Our target was a bacterial nucleotidyltransferase, or possibly one domain of it. The binding site lay mostly along one helix, acidic at one end and more hydrophobic toward the other, with nearby strands and a loop completing the surface.

The target sequence: MNKEFYSLDEKERKRIIDEIRKILQEEENIIFAYLYGSFLNALSFRDIDIGIYLNKIDEKNIEELELKMIKEISKKINLPFEIIDLRVLNYAKNSFLNNIFRTGLLLFTRDEKFLTDLIETTSLEAISNEYISYLSLKELLP

The starting design, a 66-residue minibinder with four helices: MSALREFMDALLEIAEERGISPEEVFEALREGSPLYKALKAELKRRHPEIYRARREEAEAIARRRQ

Here is the predicted structure of the unmutated complex.
Amino acid sequence: MNKEFYSLDEKERKRIIDEIRKILQEEENIIFAYLYGSFLNALSFRDIDIGIYLNKIDEKNIEELELKMIKEISKKINLPFEIIDLRVLNYAKNSFLNNIFRTGLLLFTRDEKFLTDLIETTSLEAISNEYISYLSLKELLP
Amino acid sequence: MSALREFMDALLEIAEERGISPEEVFEALREGSPLYKALKAELKRRHPEIYRARREEAEAIARRRQ
């Protein structure tokens, strides 16, 4: 098994986070970026999960951008490109995005107000379906 | 969490006064419509403490780092 799991100490994980931040910040089309998943939260990890939110969507070039960033990150952190899971968040389902906002690490944002507004509406959408179920059980008379 | 619930409750209370159903509010949320913006503006005016608590929570989530 060719290293399905990686175990790195806190200093090395911080170094990797800093390198990823620097690389992604050079790409002007990225409004904000998040790191999430087991790399943040577990003693060992199988992949590094990265989410990027783009200012302009050019669907023809999304895969090229993803591959470009993955290659640059892989080289810089000296880990195989296969463990880097980089994903464009612009089309993410509400539940996925809400989970990233609640549990992820913000790498950077170019627009704090945009991100704050998005977090606000994402969380309200997330509870709306559950809130309807809750209202059906009653208990929500002001 | 508590701030999120209080915000939704206040939003729905204002909507009810204006004859707007919860379903219409949720649709306005998904669409980012002028209706949501109007309800939020009224919530801010009536319940500035609820509005502020929710904004601070969202800002803290946005700044969660290290």

All the structures and binding effects here were predicted by computer, and none was measured in a laboratory.

The binder's first two helices covered the target's L124, I127 and Y131, while its third and fourth faced the stretch around the target's D117 and E120. In each trial, a script mutated the best design so far, which we'll call the baseline.

## Trial 1: M8L

We began in the binder's first helix, where M8 rested against the target's L124, I127 and Y131. M8L was a predicted loss for binding and was dropped. The leucine kept only L124, and the binder's Y36 lost its hydrogen bond to the target's E120. In this setting, flexible methionine may have fitted better than a branched side chain.

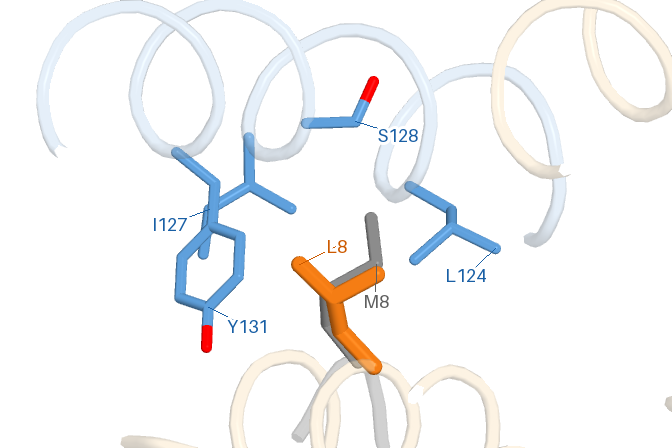
M8L, with the old side chain in gray, the new one in orange, and the target's L124, I127, S128 and Y131 in blue. Here and below, any dashes link polar atoms that lie close in one sampled model; the text counts only contacts that most of the models share.

## Trial 2: E59K

Next came E59K, at a fourth-helix glutamate that lay against the target's T116. Predicted binding was greatly enhanced, and this became the baseline.

The lysine only grazed T116, but the binder's K40, R55 and A58 gained contacts with the target's D117, T116 and I119, respectively, while its R64 lost a hydrogen bond. The likely benefit was removing a negative charge near the target's acidic E112 and D117.

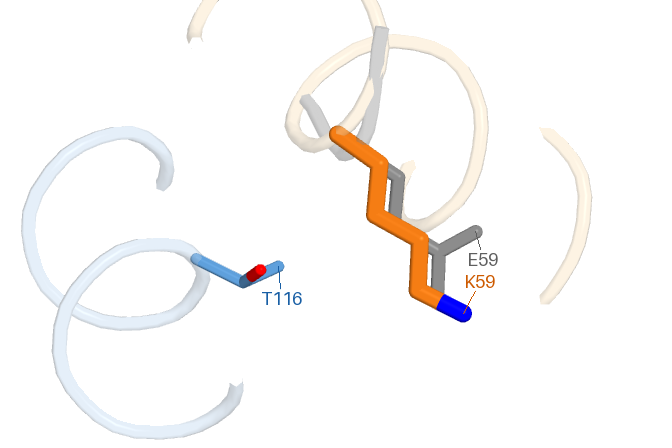
E59K beside the target's T116.

## Trial 3: E27R

The binder's E27, in the second helix, had no lasting contact with the target. With E27R in place, predicted binding was about the same, so the baseline stood. Arginine found no partner either, and presumably the charge was too remote to matter.

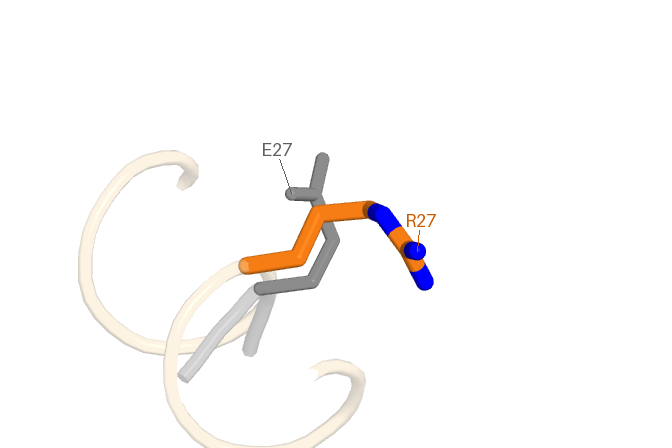
E27R, with no target residue near enough to show.

## Trial 4: R55K+R64W+R65H

The binder's R55, in the fourth helix, touched the target's T116 and formed salt bridges with D117 and E120. In the binder's tail, R64 sat near the target's like-charged R102, while R65 hydrogen-bonded to L40 and N41 and lay against G104 and L105. R55K+R64W+R65H was a large predicted loss and was discarded.

K55 kept both salt bridges but lost T116, W64 met G104, and H65 held only L105. The binder's Y36, K40 and A58 lost contacts too. The missing polar bonds may have mattered, but we couldn't blame any one mutation.

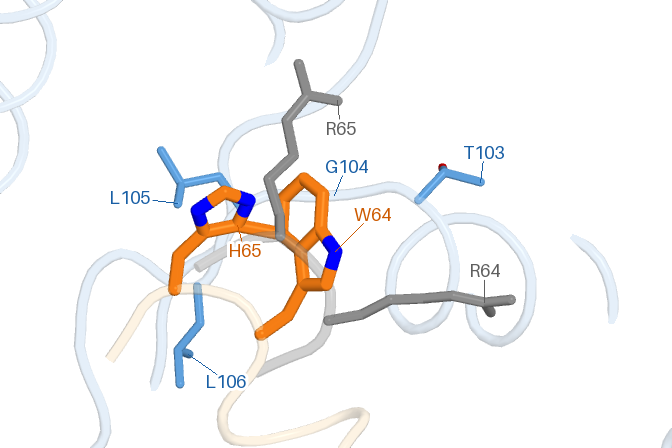
R64W and R65H near the target's T103, G104, L105 and L106, with the old binder overlaid on the new pose.

## Trial 5: A58V

Here we examined A58V, at a fourth-helix alanine that touched the target's I119. Modelled binding was enhanced, and the valine was carried forward. It reached T116 and E120 as well as I119, and the binder's R55 gained a hydrogen bond to T116. The extra methyl groups probably filled space that alanine had left empty.

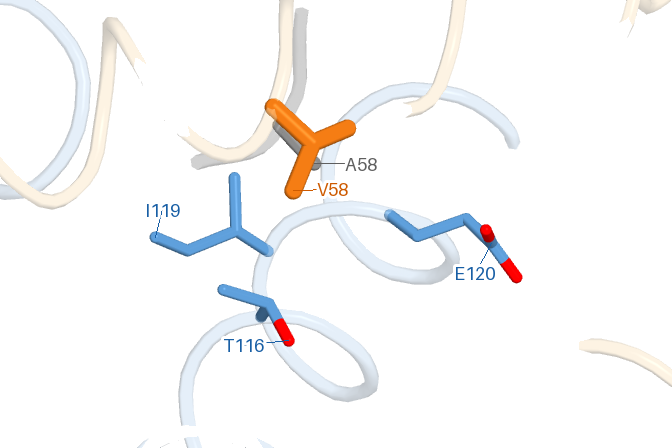
A58V among the target's T116, I119 and E120.

## Trial 6: F7D+L12G+V58N

In the binder's first helix, F7 covered the target's L124 and L12 met Y131, while V58 sat against T116, I119 and E120. With F7D+L12G+V58N in place, predicted binding was far weaker than for the baseline, which we kept.

The binder could not be placed reliably, so we had no new contacts to read. Losing three hydrophobic side chains plausibly undermined both ends of the interface, and glycine may also have loosened the helix.

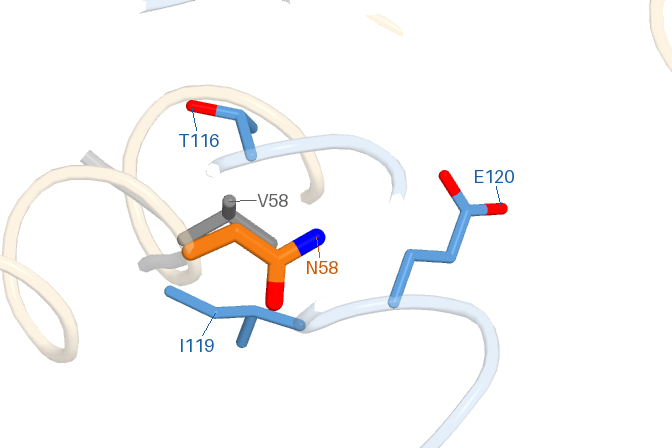
V58N from the triple mutant, with the target's T116, I119 and E120.

## Trial 7: M8F+V58A+K59R

The binder's M8 lay on the target's L124, I127 and Y131, its V58 nestled against T116, I119 and E120, and its K59 brushed T116. M8F+V58A+K59R was a large loss for computed binding and went no further.

F8 added S128 and R59 settled against T116, but A58 hardly reached its neighbors, and the binder's R5 and D9 lost polar contacts. Undoing the helpful valine probably contributed, though the bulky ring might also have disturbed the first helix.

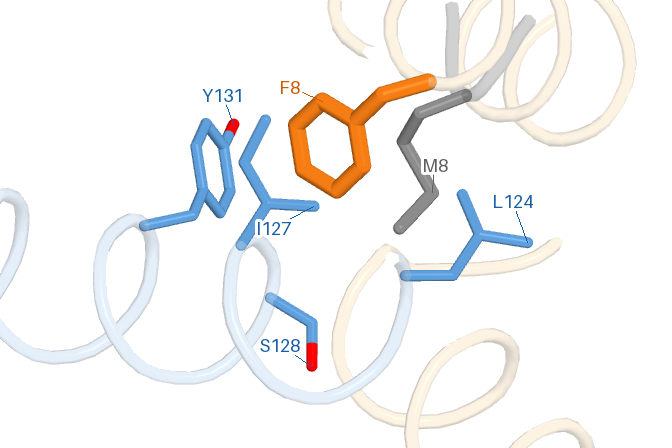
M8F against the target's L124, I127, S128 and Y131.

## Trial 8: R55L

We then looked at R55L. This binder arginine hydrogen-bonded to the target's T116 and paired with D117 and E120. Predicted binding was diminished, so arginine stayed. Leucine made no stable contact, as we might expect of a shorter, uncharged side chain facing two carboxylates.

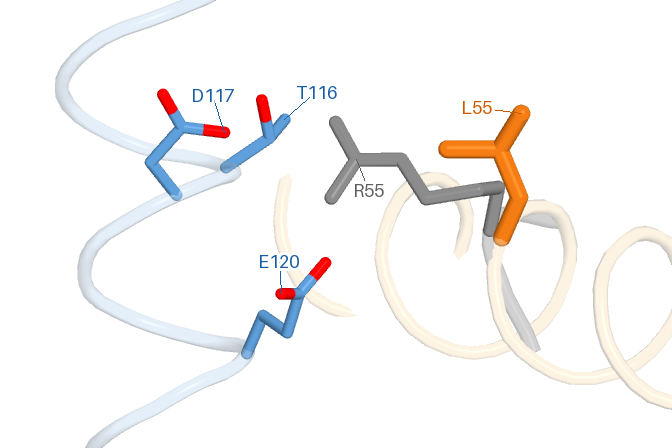
R55L opposite the target's T116, D117 and E120.

## Trial 9: E23L

E23, in the binder's second helix, had no regular partner on the target. E23L was binding-neutral in the prediction and wasn't kept. Leucine did reach the target's I132, and the binder's R30 gained a salt bridge to E125. Perhaps these contacts were too exposed to add much.

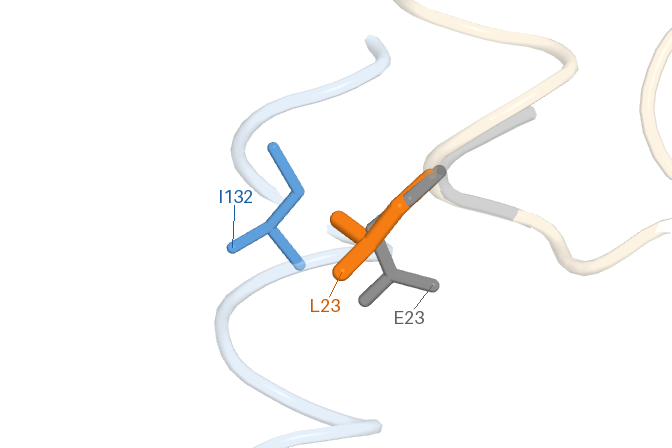
E23L beside the target's I132.

## Trial 10: K59H

The binder's K59 only skimmed the target's T116. With K59H in place, expected binding was about the same, and lysine remained. Histidine lay against T116 and E112 and hydrogen-bonded to the latter. That tie suggested that being rid of the glutamate mattered more than the contacts its replacement made.

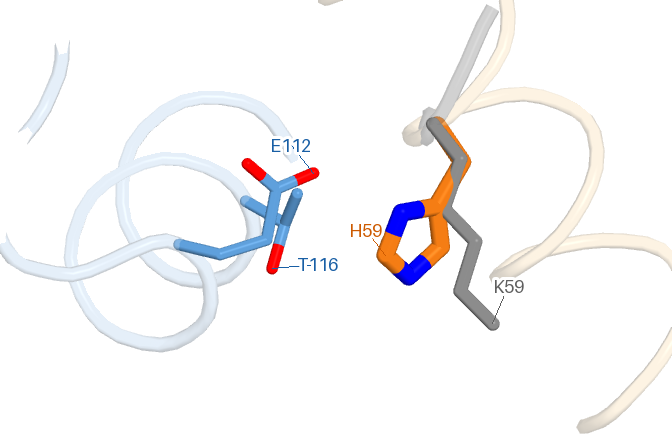
K59H with the target's E112 and T116.

## Trial 11: R55Y

Here we examined R55Y, which replaced the binder arginine engaging the target's T116, D117 and E120. Modelled binding was sharply diminished, and the baseline held. Tyrosine engaged none of them steadily. Its rigid, neutral ring apparently couldn't stand in for a flexible, positively charged group.

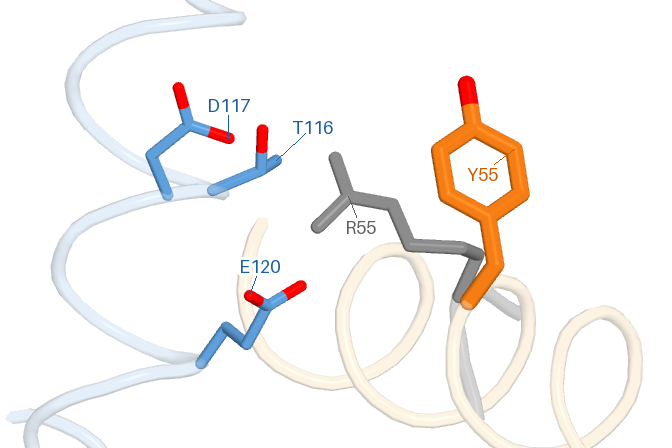
R55Y facing the target's T116, D117 and E120.

## Trial 12: V58N

The binder's V58 was tucked against the target's T116, I119 and E120. V58N, this time alone, was a large predicted loss, so valine stayed.

Asparagine kept I119 and E120 but lost T116, and the binder's R55 lost its hydrogen bond and both salt bridges. A compact hydrophobic residue here seemed to support the arginine one helical turn away.

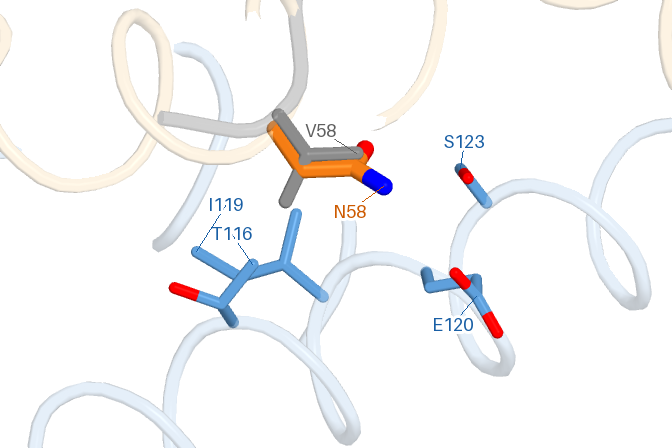
V58N among the target's T116, I119, E120 and S123.

## Trial 13: R65G

In this baseline, R65 in the binder's tail made only glancing contact with the target's L105. With R65G in place, predicted binding was about the same, and the mutation was left behind. Glycine also just grazed L105, so there was probably little to lose.

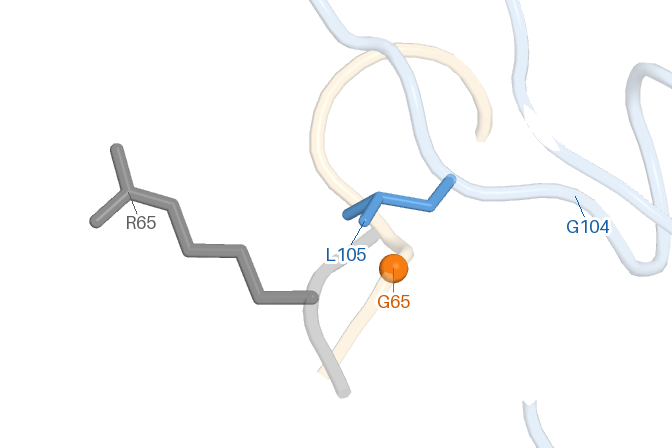
R65G near the target's G104 and L105.

## Trial 14: R55Q

Next was R55Q, again at the binder arginine bonded to the target's T116, D117 and E120. Computed binding was diminished, and we kept the baseline. Glutamine, although able to hydrogen-bond, found no lasting partner. Taken with leucine and tyrosine, it pointed to a need for positive charge and reach.

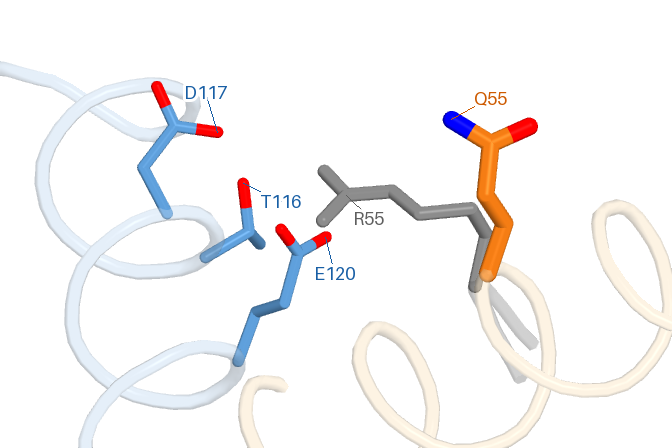
R55Q across from the target's T116, D117 and E120.

## Trial 15: M8L

M8L came up again, now alongside V58 and K59, with the binder's methionine still on the target's L124, I127 and Y131. It was a predicted loss and was set aside. Leucine retained all those neighbors, so its own contacts didn't explain the result, though the binder's R5 lost a salt bridge to the target's E130.

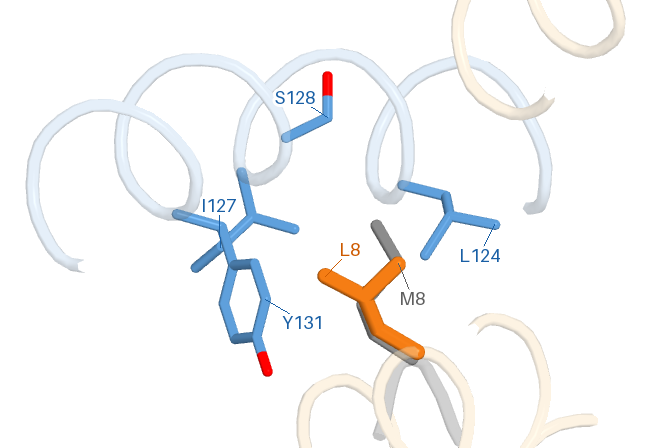
M8L beside the target's L124, I127, S128 and Y131.

## Trial 16: R5E+E16R+R54M

In the binder's first helix, R5 paired with the target's E130, and E16 had no steady partner. In its fourth, R54 hydrogen-bonded to the target's S123 and the backbone of E120. With R5E+E16R+R54M in place, predicted binding was stronger, and all three entered the baseline.

E5 touched I127 but sat near the like-charged E130, R16 stayed clear of the target, and M54 leaned on E120. The binder's A62 and R63 gained contacts with the target's Y34 and L106, while its M8 and D9 let go of Y131. This mixed picture didn't clearly explain the gain or single out one mutation.

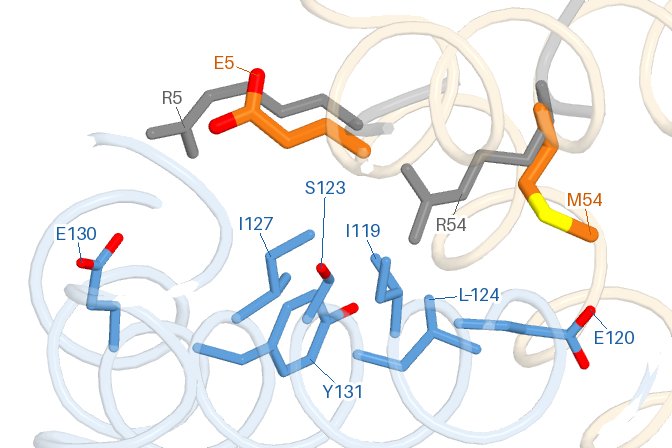
R5E and R54M along the target's helix, including E120, S123, I127 and E130.

## Trial 17: K40L

We turned to K40L, in the binder's third helix, where lysine formed a salt bridge with the target's E120. Predicted binding was diminished, so lysine stayed. Leucine had no stable target contact, and the lost charge pairing was the likely cost.

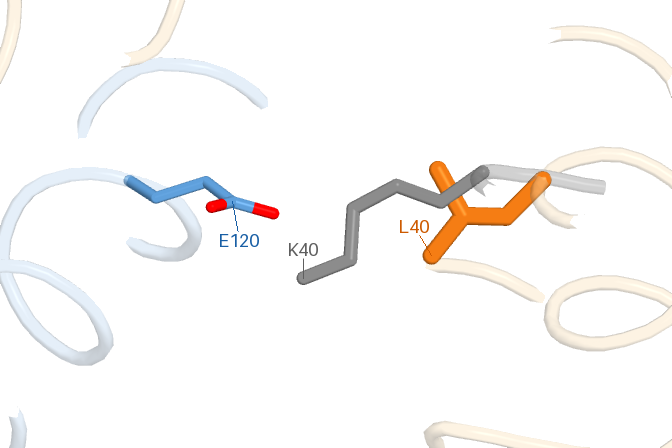
K40L opposite the target's E120.

## Trial 18: M8L

By now the binder's M8 touched the target's L124, I127 and S128, and no longer Y131. M8L was predicted to be binding-neutral here and wasn't adopted. Leucine kept I127 and S128. Methionine's earlier advantage apparently depended on its surroundings, perhaps on how the first helix sat.

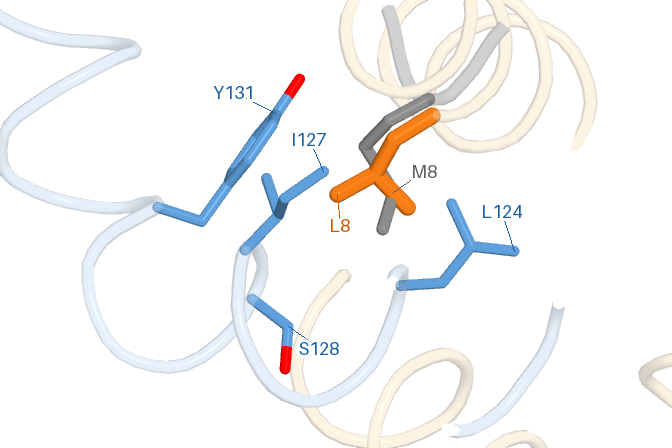
M8L with the target's L124, I127, S128 and Y131.

## Trial 19: F7I

F7, in the binder's first helix, rested on the target's L124. With F7I in place, modelled binding was about the same, and the baseline was unchanged. Isoleucine also covered L124, suggesting that this contact didn't require an aromatic ring.

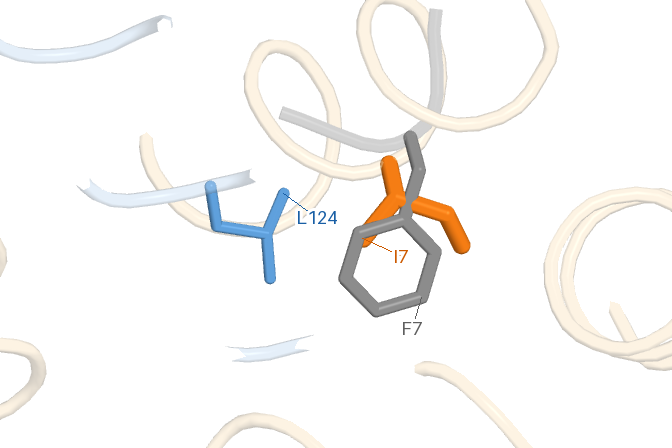
F7I against the target's L124.

## What the predictions favored

The best design carried R5E+E16R+R54M+A58V+E59K. It was predicted to bind far better than the starting design, and its interface was modelled with confidence.

Its sequence: MSALEEFMDALLEIARERGISPEEVFEALREGSPLYKALKAELKRRHPEIYRAMREEVKAIARRRQ

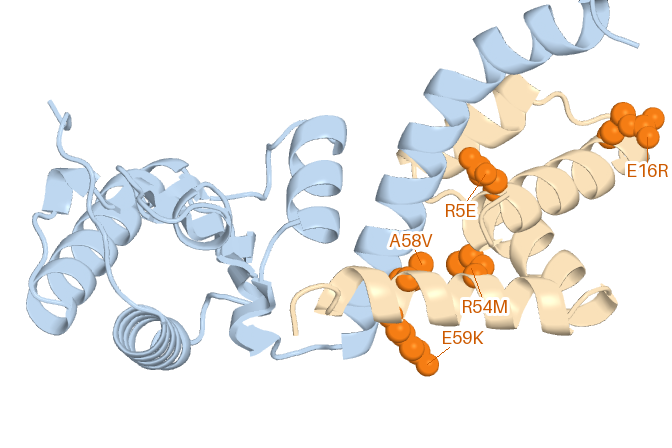
The final complex, with the target in pale blue, the binder in pale orange, and the side chains changed from the start as orange spheres.

So what did this target want? At its acidic patch, the predictions favored positive charge on the binder: R55 reaching D117 and E120, and K40 pairing with E120. They favored a compact hydrophobic valine at 58, against the target's T116, I119 and E120, and lysine or histidine over glutamate at 59.

Farther along, the target's L124, I127 and Y131 were covered by hydrophobic binder residues, including F7, M8, L12 and F26. Isoleucine served about equally well at 7, while methionine was the more dependable choice at 8. The single mutations at 23, 27 and 65 made little predicted difference, and those at 5, 16 and 54 were supported only as a group.

The things to avoid, according to the predictions, were uncharged replacements at binder positions 40 and 55, a smaller or polar side chain at 58, and a negative charge at 59.